# Reshaping a minibinder against a PTS EIIA domain protein

The target is the PTS EIIA type-2 domain-containing protein from Clostridium innocuum.

Target sequence: MSMEDVIVKQCILLKKDVQSKEDALHMLADCLNEEAYITDPSAFLKDIHKREEEFCTYVGHETAIPHAISNCVSKAGIAFLRSDKAFQYGSSDETVKLLFMLAIPKDSNEQHLRMLSSLATKLMHKEFREQLLNAKSISDVYEILMLH

Starting minibinder: EEEEEEEEEEEDEEDDIKMIRKLLKILARDAKRIIREEREENDGDDDAEEELLEELQEIVKEFIKNRKDDGEDDEQFERRFARVIRKFDRILRR

The two are predicted to dock like this:
Amino acid sequence: MSMEDVIVKQCILLKKDVQSKEDALHMLADCLNEEAYITDPSAFLKDIHKREEEFCTYVGHETAIPHAISNCVSKAGIAFLRSDKAFQYGSSDETVKLLFMLAIPKDSNEQHLRMLSSLATKLMHKEFREQLLNAKSISDVYEILMLH
Amino acid sequence: EEEEEEEEEEEDEEDDIKMIRKLLKILARDAKRIIREEREENDGDDDAEEELLEELQEIVKEFIKNRKDDGEDDEQFERRFARVIRKFDRILRR
Repeated sequence: MSMEDVIVKQCILLKKDVQSKEDALHMLADCLNEEAYITDPSAFLKDIHKREEEFCTYVGHETAIPHAISNCVSKAGIAFLRSDKAFQYGSSDETVKLLFMLAIPKDSNEQHLRMLSSLATKLMHKEFREQLLNAKSISDVYEILMLH
Repeated sequence: EEEEEEEEEEEDEEDDIKMIRKLLKILARDAKRIIREEREENDGDDDAEEELLEELQEIVKEFIKNRKDDGEDDEQFERRFARVIRKFDRILRR
């Protein structure tokens, strides 16, 4: 599975500042709903929080990858937010600038692991993270996410 | 001054290793859940998936326990990570 199958530009958000972790999660769920990846942002966010409570998805380098399998998901999708100002995500030392939300349909176990492994492979590379932090437009972010 | 730059570079490499370990833990937990769900659907007998899960768990356990600074290669870790991902991907394509 390639990123072009799960990412659309309308779900790439570039912000100067975000008020809180919860506000960032709501913005991503709302764009996934607007683009018909999910049918109910509030229900999806409950599933996101349940998964996050099992094992926090803050992965270091100011990056987190909240994700959930949910009945609310119509098609697999990834929403991305960059905040120029880091915001609190987990414990006091865990702040985020790069946030990836993955919406995974039920009965899509292959897509689940392919999406996570593809994203993890990209995130382990400092150049990928720096390109996202330094991108000047949504189109630039989209191209960075498509390259491998 | 040069010592400070070298110390910052070494700290970045440790943070990179921590990130990779966290990503592996996330993948391992999600894979374990998926394999348990597939067992319930398939009457519980796919030996190939059980062998892969045990291999993934063993690799993750060894990596987490061995946080040695014996000049361990980030390349060696990345190769093991990529190998685990390829094996998992092959099984899921069945």

All structures and binding outcomes here are computed predictions, not laboratory measurements.

## Round 1: Ile26Val/Arg29Gln

Both swaps lie in binder helix 1, where Ile26 rests against target Phe55, Thr57 and Ile65, and Arg29 also meets that phenylalanine. Predicted binding is essentially unchanged, so the starting design remains the current lead. Both new residues touch only target Phe55. Binder Lys22 trades its hydrogen bonds to the target backbone for a salt bridge with target Glu94, so gains and losses may cancel.

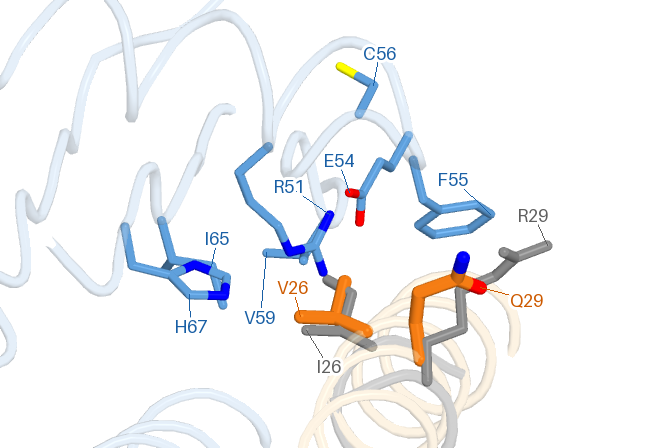
Ile26Val/Arg29Gln near target Phe55 and Ile65, with old side chains gray, new ones orange and target residues blue. The close-ups each come from a single predicted structure, whose polar contacts are dashed; the description keeps to bonds found in a majority of the models.

## Round 2: Lys25Leu/Glu78Leu/Leu92Trp

Binder Lys25 leans on target Phe55. In helix 3, Glu78 meets target Met124, and Leu92 meets target Glu110 and Leu113. The prediction hardly moves, and the swaps are dropped. The new leucines keep the same partners, while Trp92 exchanges target Leu113 for Asn109. Extra hydrophobic surface seems to buy little here.

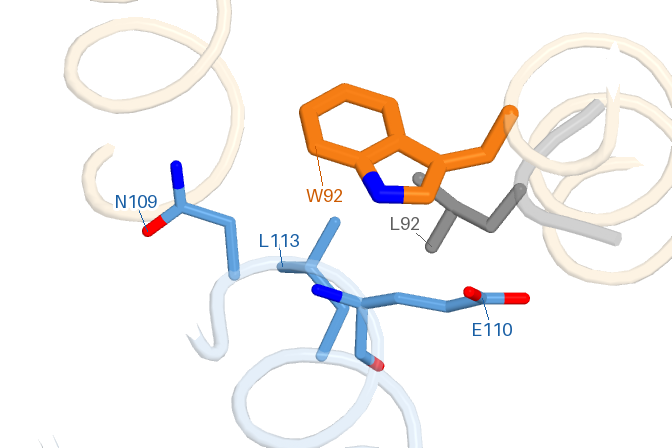
Leu92Trp beside target Asn109, Glu110 and Leu113.

## Round 3: Leu27Met/Arg29Gln/Ile34Met

Along binder helix 1, Leu27 contacts target Leu116 and Ser117, Arg29 contacts target Phe55, and Ile34 reaches target Asn109, His112 and Leu113. Predicted binding stays level, and nothing is kept. The replacements largely reproduce the old packing, which probably explains the tie, although Met34 loses target Leu113.

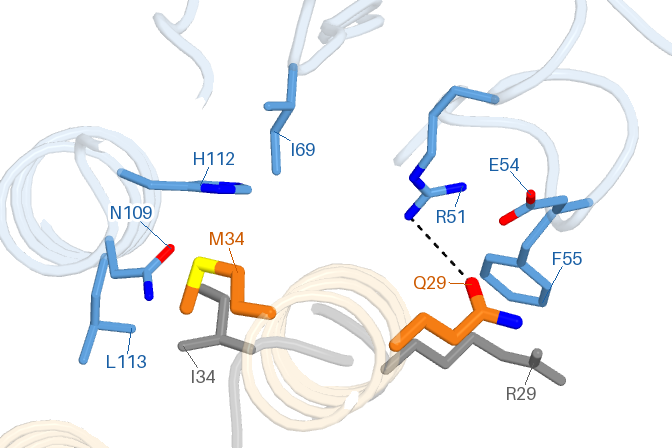
Ile34Met/Arg29Gln with target Phe55, Asn109, His112 and Leu113.

## Round 4: Asp12Glu/Glu38Tyr/Asp89Gly

Binder Asp12 and Asp89 form salt bridges with target Lys126 and Arg114, respectively, while binder Glu38 grazes target Asn109. With no real change in predicted binding, the current lead stands. Glu12 preserves its bridge, but neither Tyr38 nor Gly89 finds a lasting partner, suggesting that the bridge to target Arg114 is dispensable.

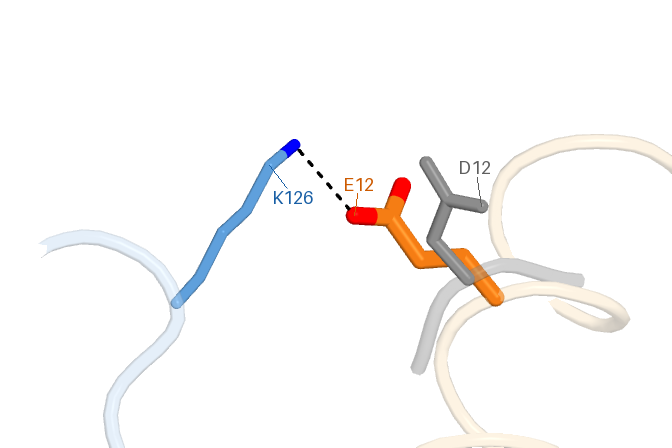
Asp12Glu opposite target Lys126.

## Round 5: Asp12Glu/Leu23Ile/Glu41Lys

In the binder, Asp12 pairs with target Lys126, Leu23 sits against target Val59 and Ala120, and Glu41 lies near the like charge of target Asp107. Predicted binding is about the same, and the swaps are set aside. Glu12 and Ile23 retain the old partners. Lys41 removes the charge conflict but makes no stable contact, so that repulsion was probably minor.

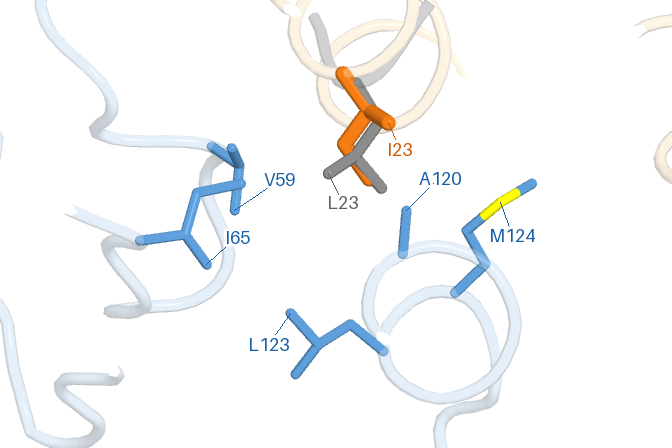
Leu23Ile among target Val59, Ile65, Ala120 and Leu123.

## Round 6: Lys25Asn/Ile26Pro/Leu92Lys

Binder Lys25 and Ile26 share target Phe55, with Ile26 also reaching target Thr57 and Ile65, and Leu92 covers target Glu110 and Leu113. This time predicted binding is weaker, and the variant is discarded. The complex cannot be modelled reliably, so there are no new contacts to read. Proline is the natural suspect, since it breaks backbone hydrogen bonding in mid-helix, but the other swaps may contribute.

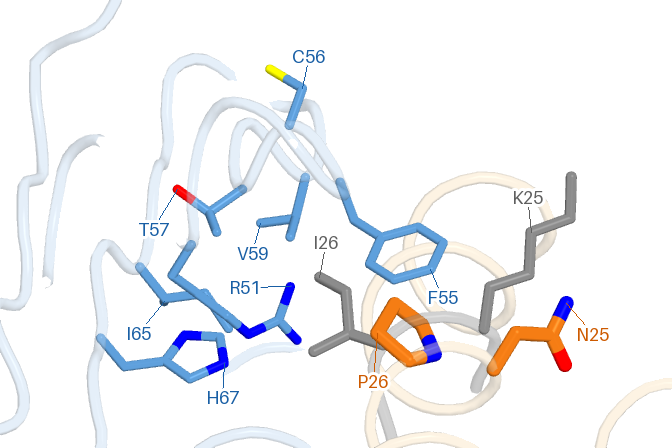
Ile26Pro/Lys25Asn with target Phe55, Thr57 and Ile65.

## Round 7: Asp16Tyr/Lys22Leu/Asp30His

Binder Asp16 bonds to target His61 and Arg129, and Lys22 to the backbone of target Cys56 and Tyr58. Binder Asp30 forms a salt bridge with target Arg51 and hydrogen bonds with target His67 and His112. Predicted binding is far weaker, leaving the current lead in place. The binder's placement is again too uncertain to interpret. Losing the Asp30 network could plausibly be costly, though all three polar anchors go together.

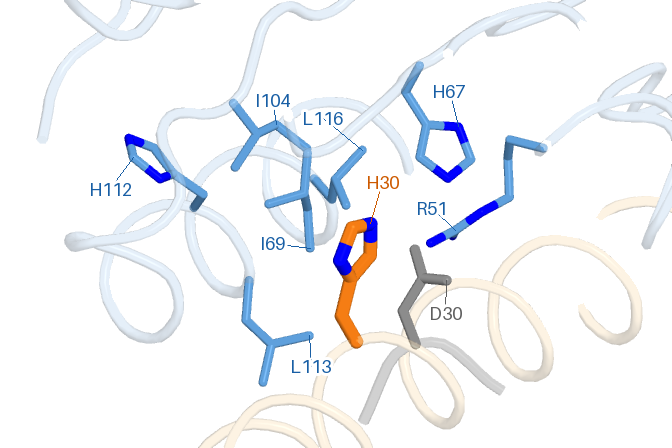
Asp30His amid target Arg51, His67 and His112.

## Round 8: Leu23Phe/Leu27Met/Glu62Asp

Binder Leu23 touches target Val59 and Ala120, and Leu27 touches target Leu116 and Ser117. Glu62, in binder helix 2, has no regular target partner. Stronger predicted binding makes this the current lead. Phe23 adds target Ile65, Leu119 and Leu123, Met27 adds target Leu113, and Asp62 stays unengaged. The aromatic ring likely fills a hydrophobic pocket that leucine and isoleucine only partly occupy. Met27 brought no evident gain in round 3, which points toward Phe23 without isolating it.

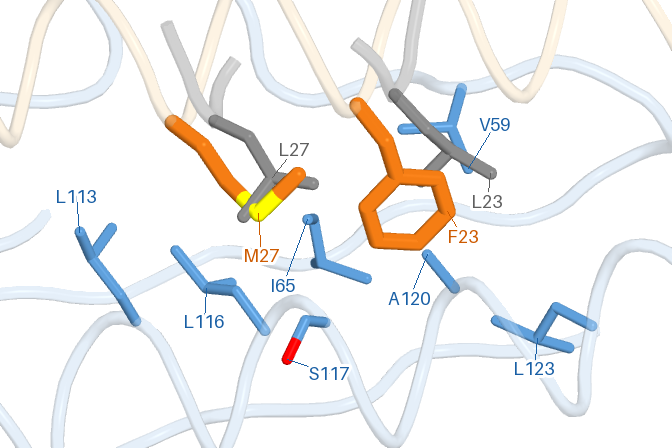
Leu23Phe/Leu27Met against target Val59, Ile65, Leu113, Leu116 and Leu123.

## Round 9: Ile26Val/Arg29Gln/Asn66Gln

Binder Ile26 contacts target Phe55, Thr57 and Ile65, Arg29 lies on target Phe55, and Asn66 sits in a binder loop without steady target contact. The combination is predicted to bind more strongly and becomes the current lead. Val26 gives up target Ile65 but gains a backbone hydrogen bond to target Arg51, which Gln29 now touches too. This pair was neutral in round 1, so valine may fit better with bulky Phe23 one turn away. An effect of Gln66 cannot be excluded, though it remains off the interface.

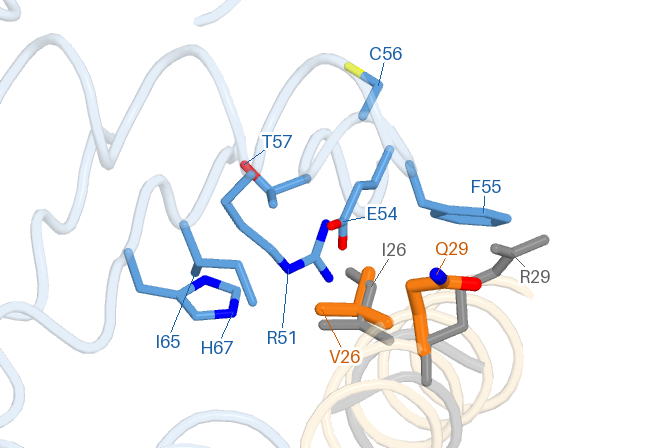
Ile26Val/Arg29Gln beside target Arg51, Phe55 and Thr57.

## Round 10: Lys22Asp/Phe23Tyr/Gln29Ala

Binder Lys22 now rests on target Val59, Phe23 occupies the hydrophobic pocket, and Gln29 meets target Arg51 and Phe55. Predicted binding becomes much weaker, and the swaps are rejected. Tyr23 hydrogen-bonds to the backbone of target Leu116 and Ala120 but loses target Leu119 and Leu123. Ala29 lets go of target Arg51, while Asp22 keeps target Val59. Burying a hydroxyl may cost more than its bonds repay, although either companion swap could share the blame.

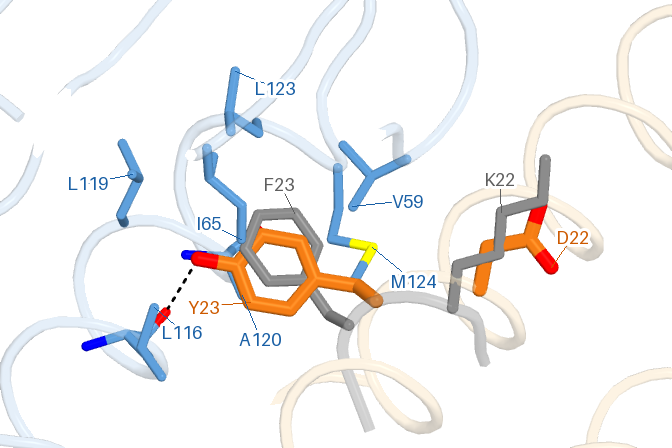
Phe23Tyr/Lys22Asp with target Val59, Leu116, Leu119, Ala120 and Leu123.

## Round 11: Asp16Gln/Glu37Arg

Binder Asp16 has a hydrogen bond to target His61 and a salt bridge to target Arg129, whereas Glu37, further along helix 1, has no settled partner. Predicted binding comes out stronger, and both swaps join the current lead. Gln16 abandons those bonds to lie against target Met124, and binder Met19 regains contact with target Arg129. Arg37 only brushes target Ile69, Lys106 and Asn109. A neutral amide may be easier to bury beside methionine than a carboxylate, but the two swaps are not separated.

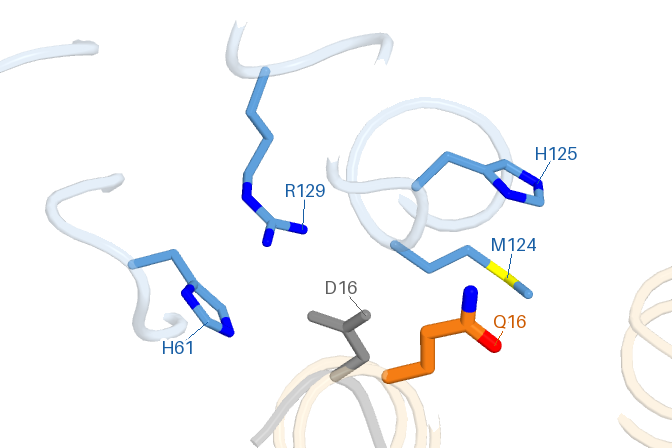
Asp16Gln near target His61, Met124 and Arg129.

## Round 12: Asp15Arg/Asp47Arg/Gly71Pro

Binder Asp15 lies against target His61, while Asp47 in helix 2 and Gly71 in a loop make no persistent target contact. The result is far weaker predicted binding, so none is retained. Arg15 only skims that histidine, the other two remain unengaged, and binder Gln16, Met19 and Ile20 all lose some packing. Added positive charge or a stiffened loop might disturb the binder's seating, but the contacts do not settle the cause.

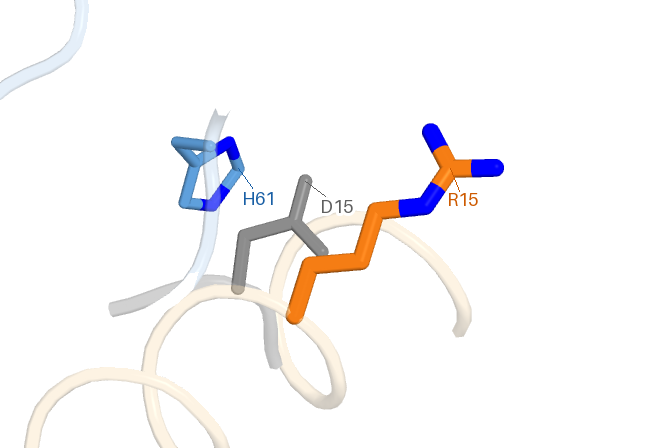
Asp15Arg next to target His61.

## Round 13: Lys22Arg/Lys25Gln/Ile34Glu

Binder Lys22 touches target Val59, Lys25 touches target Phe55, and Ile34 nestles against target Ile69 and Asn109. Predicted binding is weaker than for the current lead, which stays. Arg22 gains target Phe55 and hydrogen bonds to the backbone of target Cys56 and Tyr58, and Gln25 keeps its partner. Glu34, however, loses target Ile69. Since methionine was tolerated in round 3, this position may prefer a nonpolar side chain.

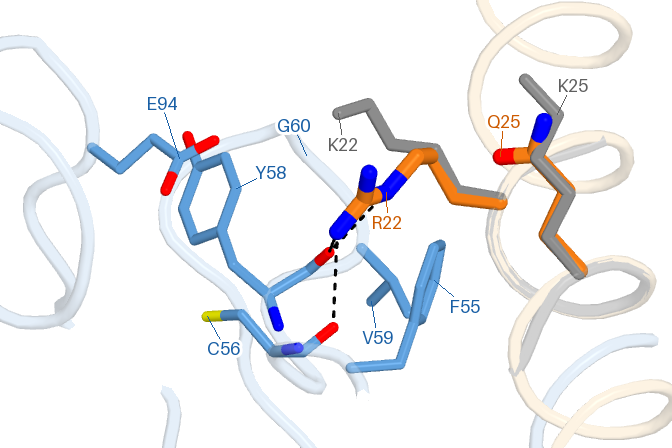
Lys22Arg/Lys25Gln alongside target Phe55, Cys56, Tyr58 and Val59.

## Round 14: Gln16Asp/Glu55Met

Binder Gln16 rests on target Met124, and Glu55 in binder helix 2 has no consistent target contact. Predicted binding weakens sharply, and the pair is dropped. Asp16 recovers its bonds to target His61 and Arg129, and binder Met55 reaches target Glu110 and Leu113. Yet binder Met19, Ile20 and Gln29 each shed packing, so the new interactions may come at the expense of helix 1's fit.

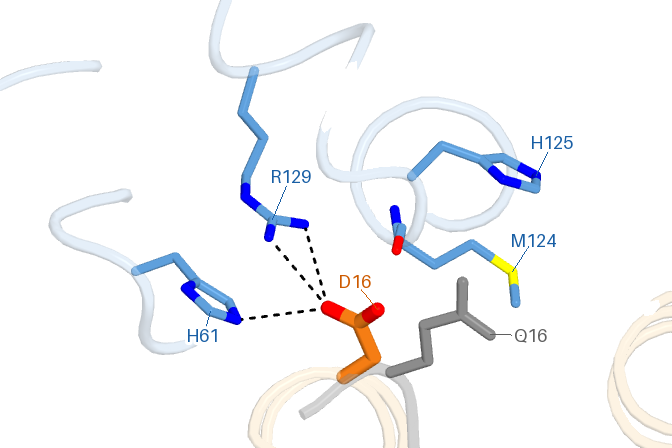
Gln16Asp with target His61, Met124, His125 and Arg129.

## Round 15: Gln16Asp/Ile20Leu/Ala28Phe

Binder Gln16 and Ile20 both contact target Met124, Ile20 also meets target Ala120, and Ala28 has no fixed target partner. The variant is predicted to bind far more weakly and is not kept. Asp16 again bonds to target His61 and Arg129, Leu20 loses target Ala120, and Phe28 gains no contact. Binder Phe77 and Phe88 lose target Met124 and Leu113, respectively. Sharing Asp16 with round 14 implicates that residue, though the other swaps could also shift the helices.

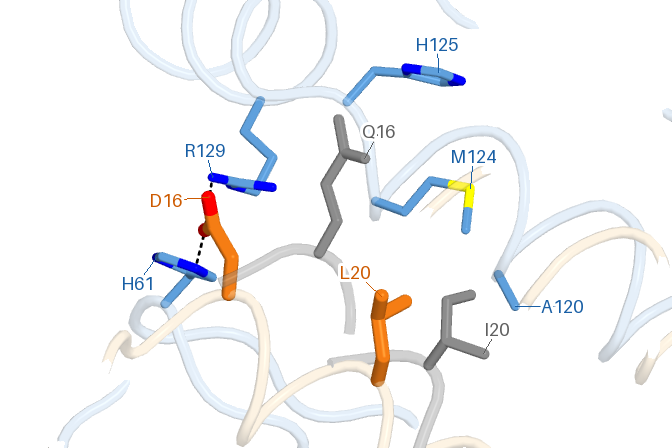
Gln16Asp/Ile20Leu near target His61, Ala120, Met124 and Arg129.

## The final design

The best design comes from round 11 and carries Asp16Gln/Leu23Phe/Ile26Val/Leu27Met/Arg29Gln/Glu37Arg/Glu62Asp/Asn66Gln. Its predicted binding is far stronger than the starting design's, and its interface is modelled with confidence.

Final sequence: EEEEEEEEEEEDEEDQIKMIRKFLKVMAQDAKRIIRREREENDGDDDAEEELLEELQEIVKDFIKQRKDDGEDDEQFERRFARVIRKFDRILRR

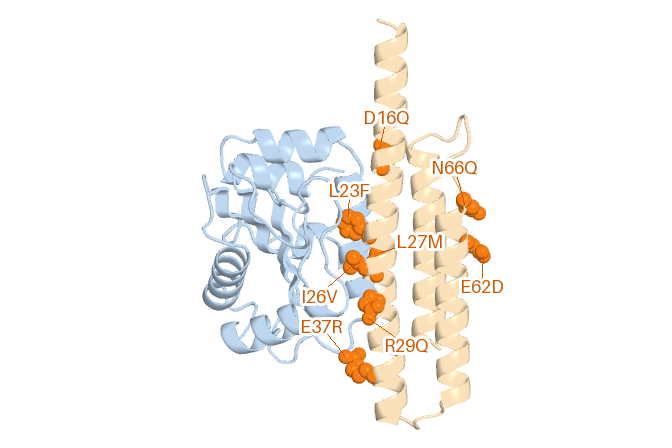
The final complex, with the target pale blue, the binder pale orange and side chains that differ from the start as orange spheres.

## What this target wants from a binder

The predictions favor a hydrophobic face along binder helix 1, built from Met19, Ile20, Phe23, Val26, Met27 and Ile34. At its center, phenylalanine appears best suited to the pocket lined by target Val59, Ile65, Leu119, Ala120 and Leu123. Binder helix 3 supports it with Phe77, Phe81, Ile85, Phe88 and Leu92, which cover the target helix from Leu113 to Met124.

Among the binder's polar residues, every lead keeps Asp30 against target Arg51, His67 and His112. The best design also places Gln29 and Arg33 against target Glu54. At binder position 16, neutral glutamine appears preferable to aspartate, even at the price of a salt bridge.

The predictions argue against proline within helix 1, a hydroxyl on the ring at 23, losing the carboxylate at 30, an acid at 34 and possibly arginine at 15. Each warning comes from combined swaps and remains an inference. Overall, the models favor well-fitted nonpolar packing around the Asp30 network over extra polar bonds that disturb it.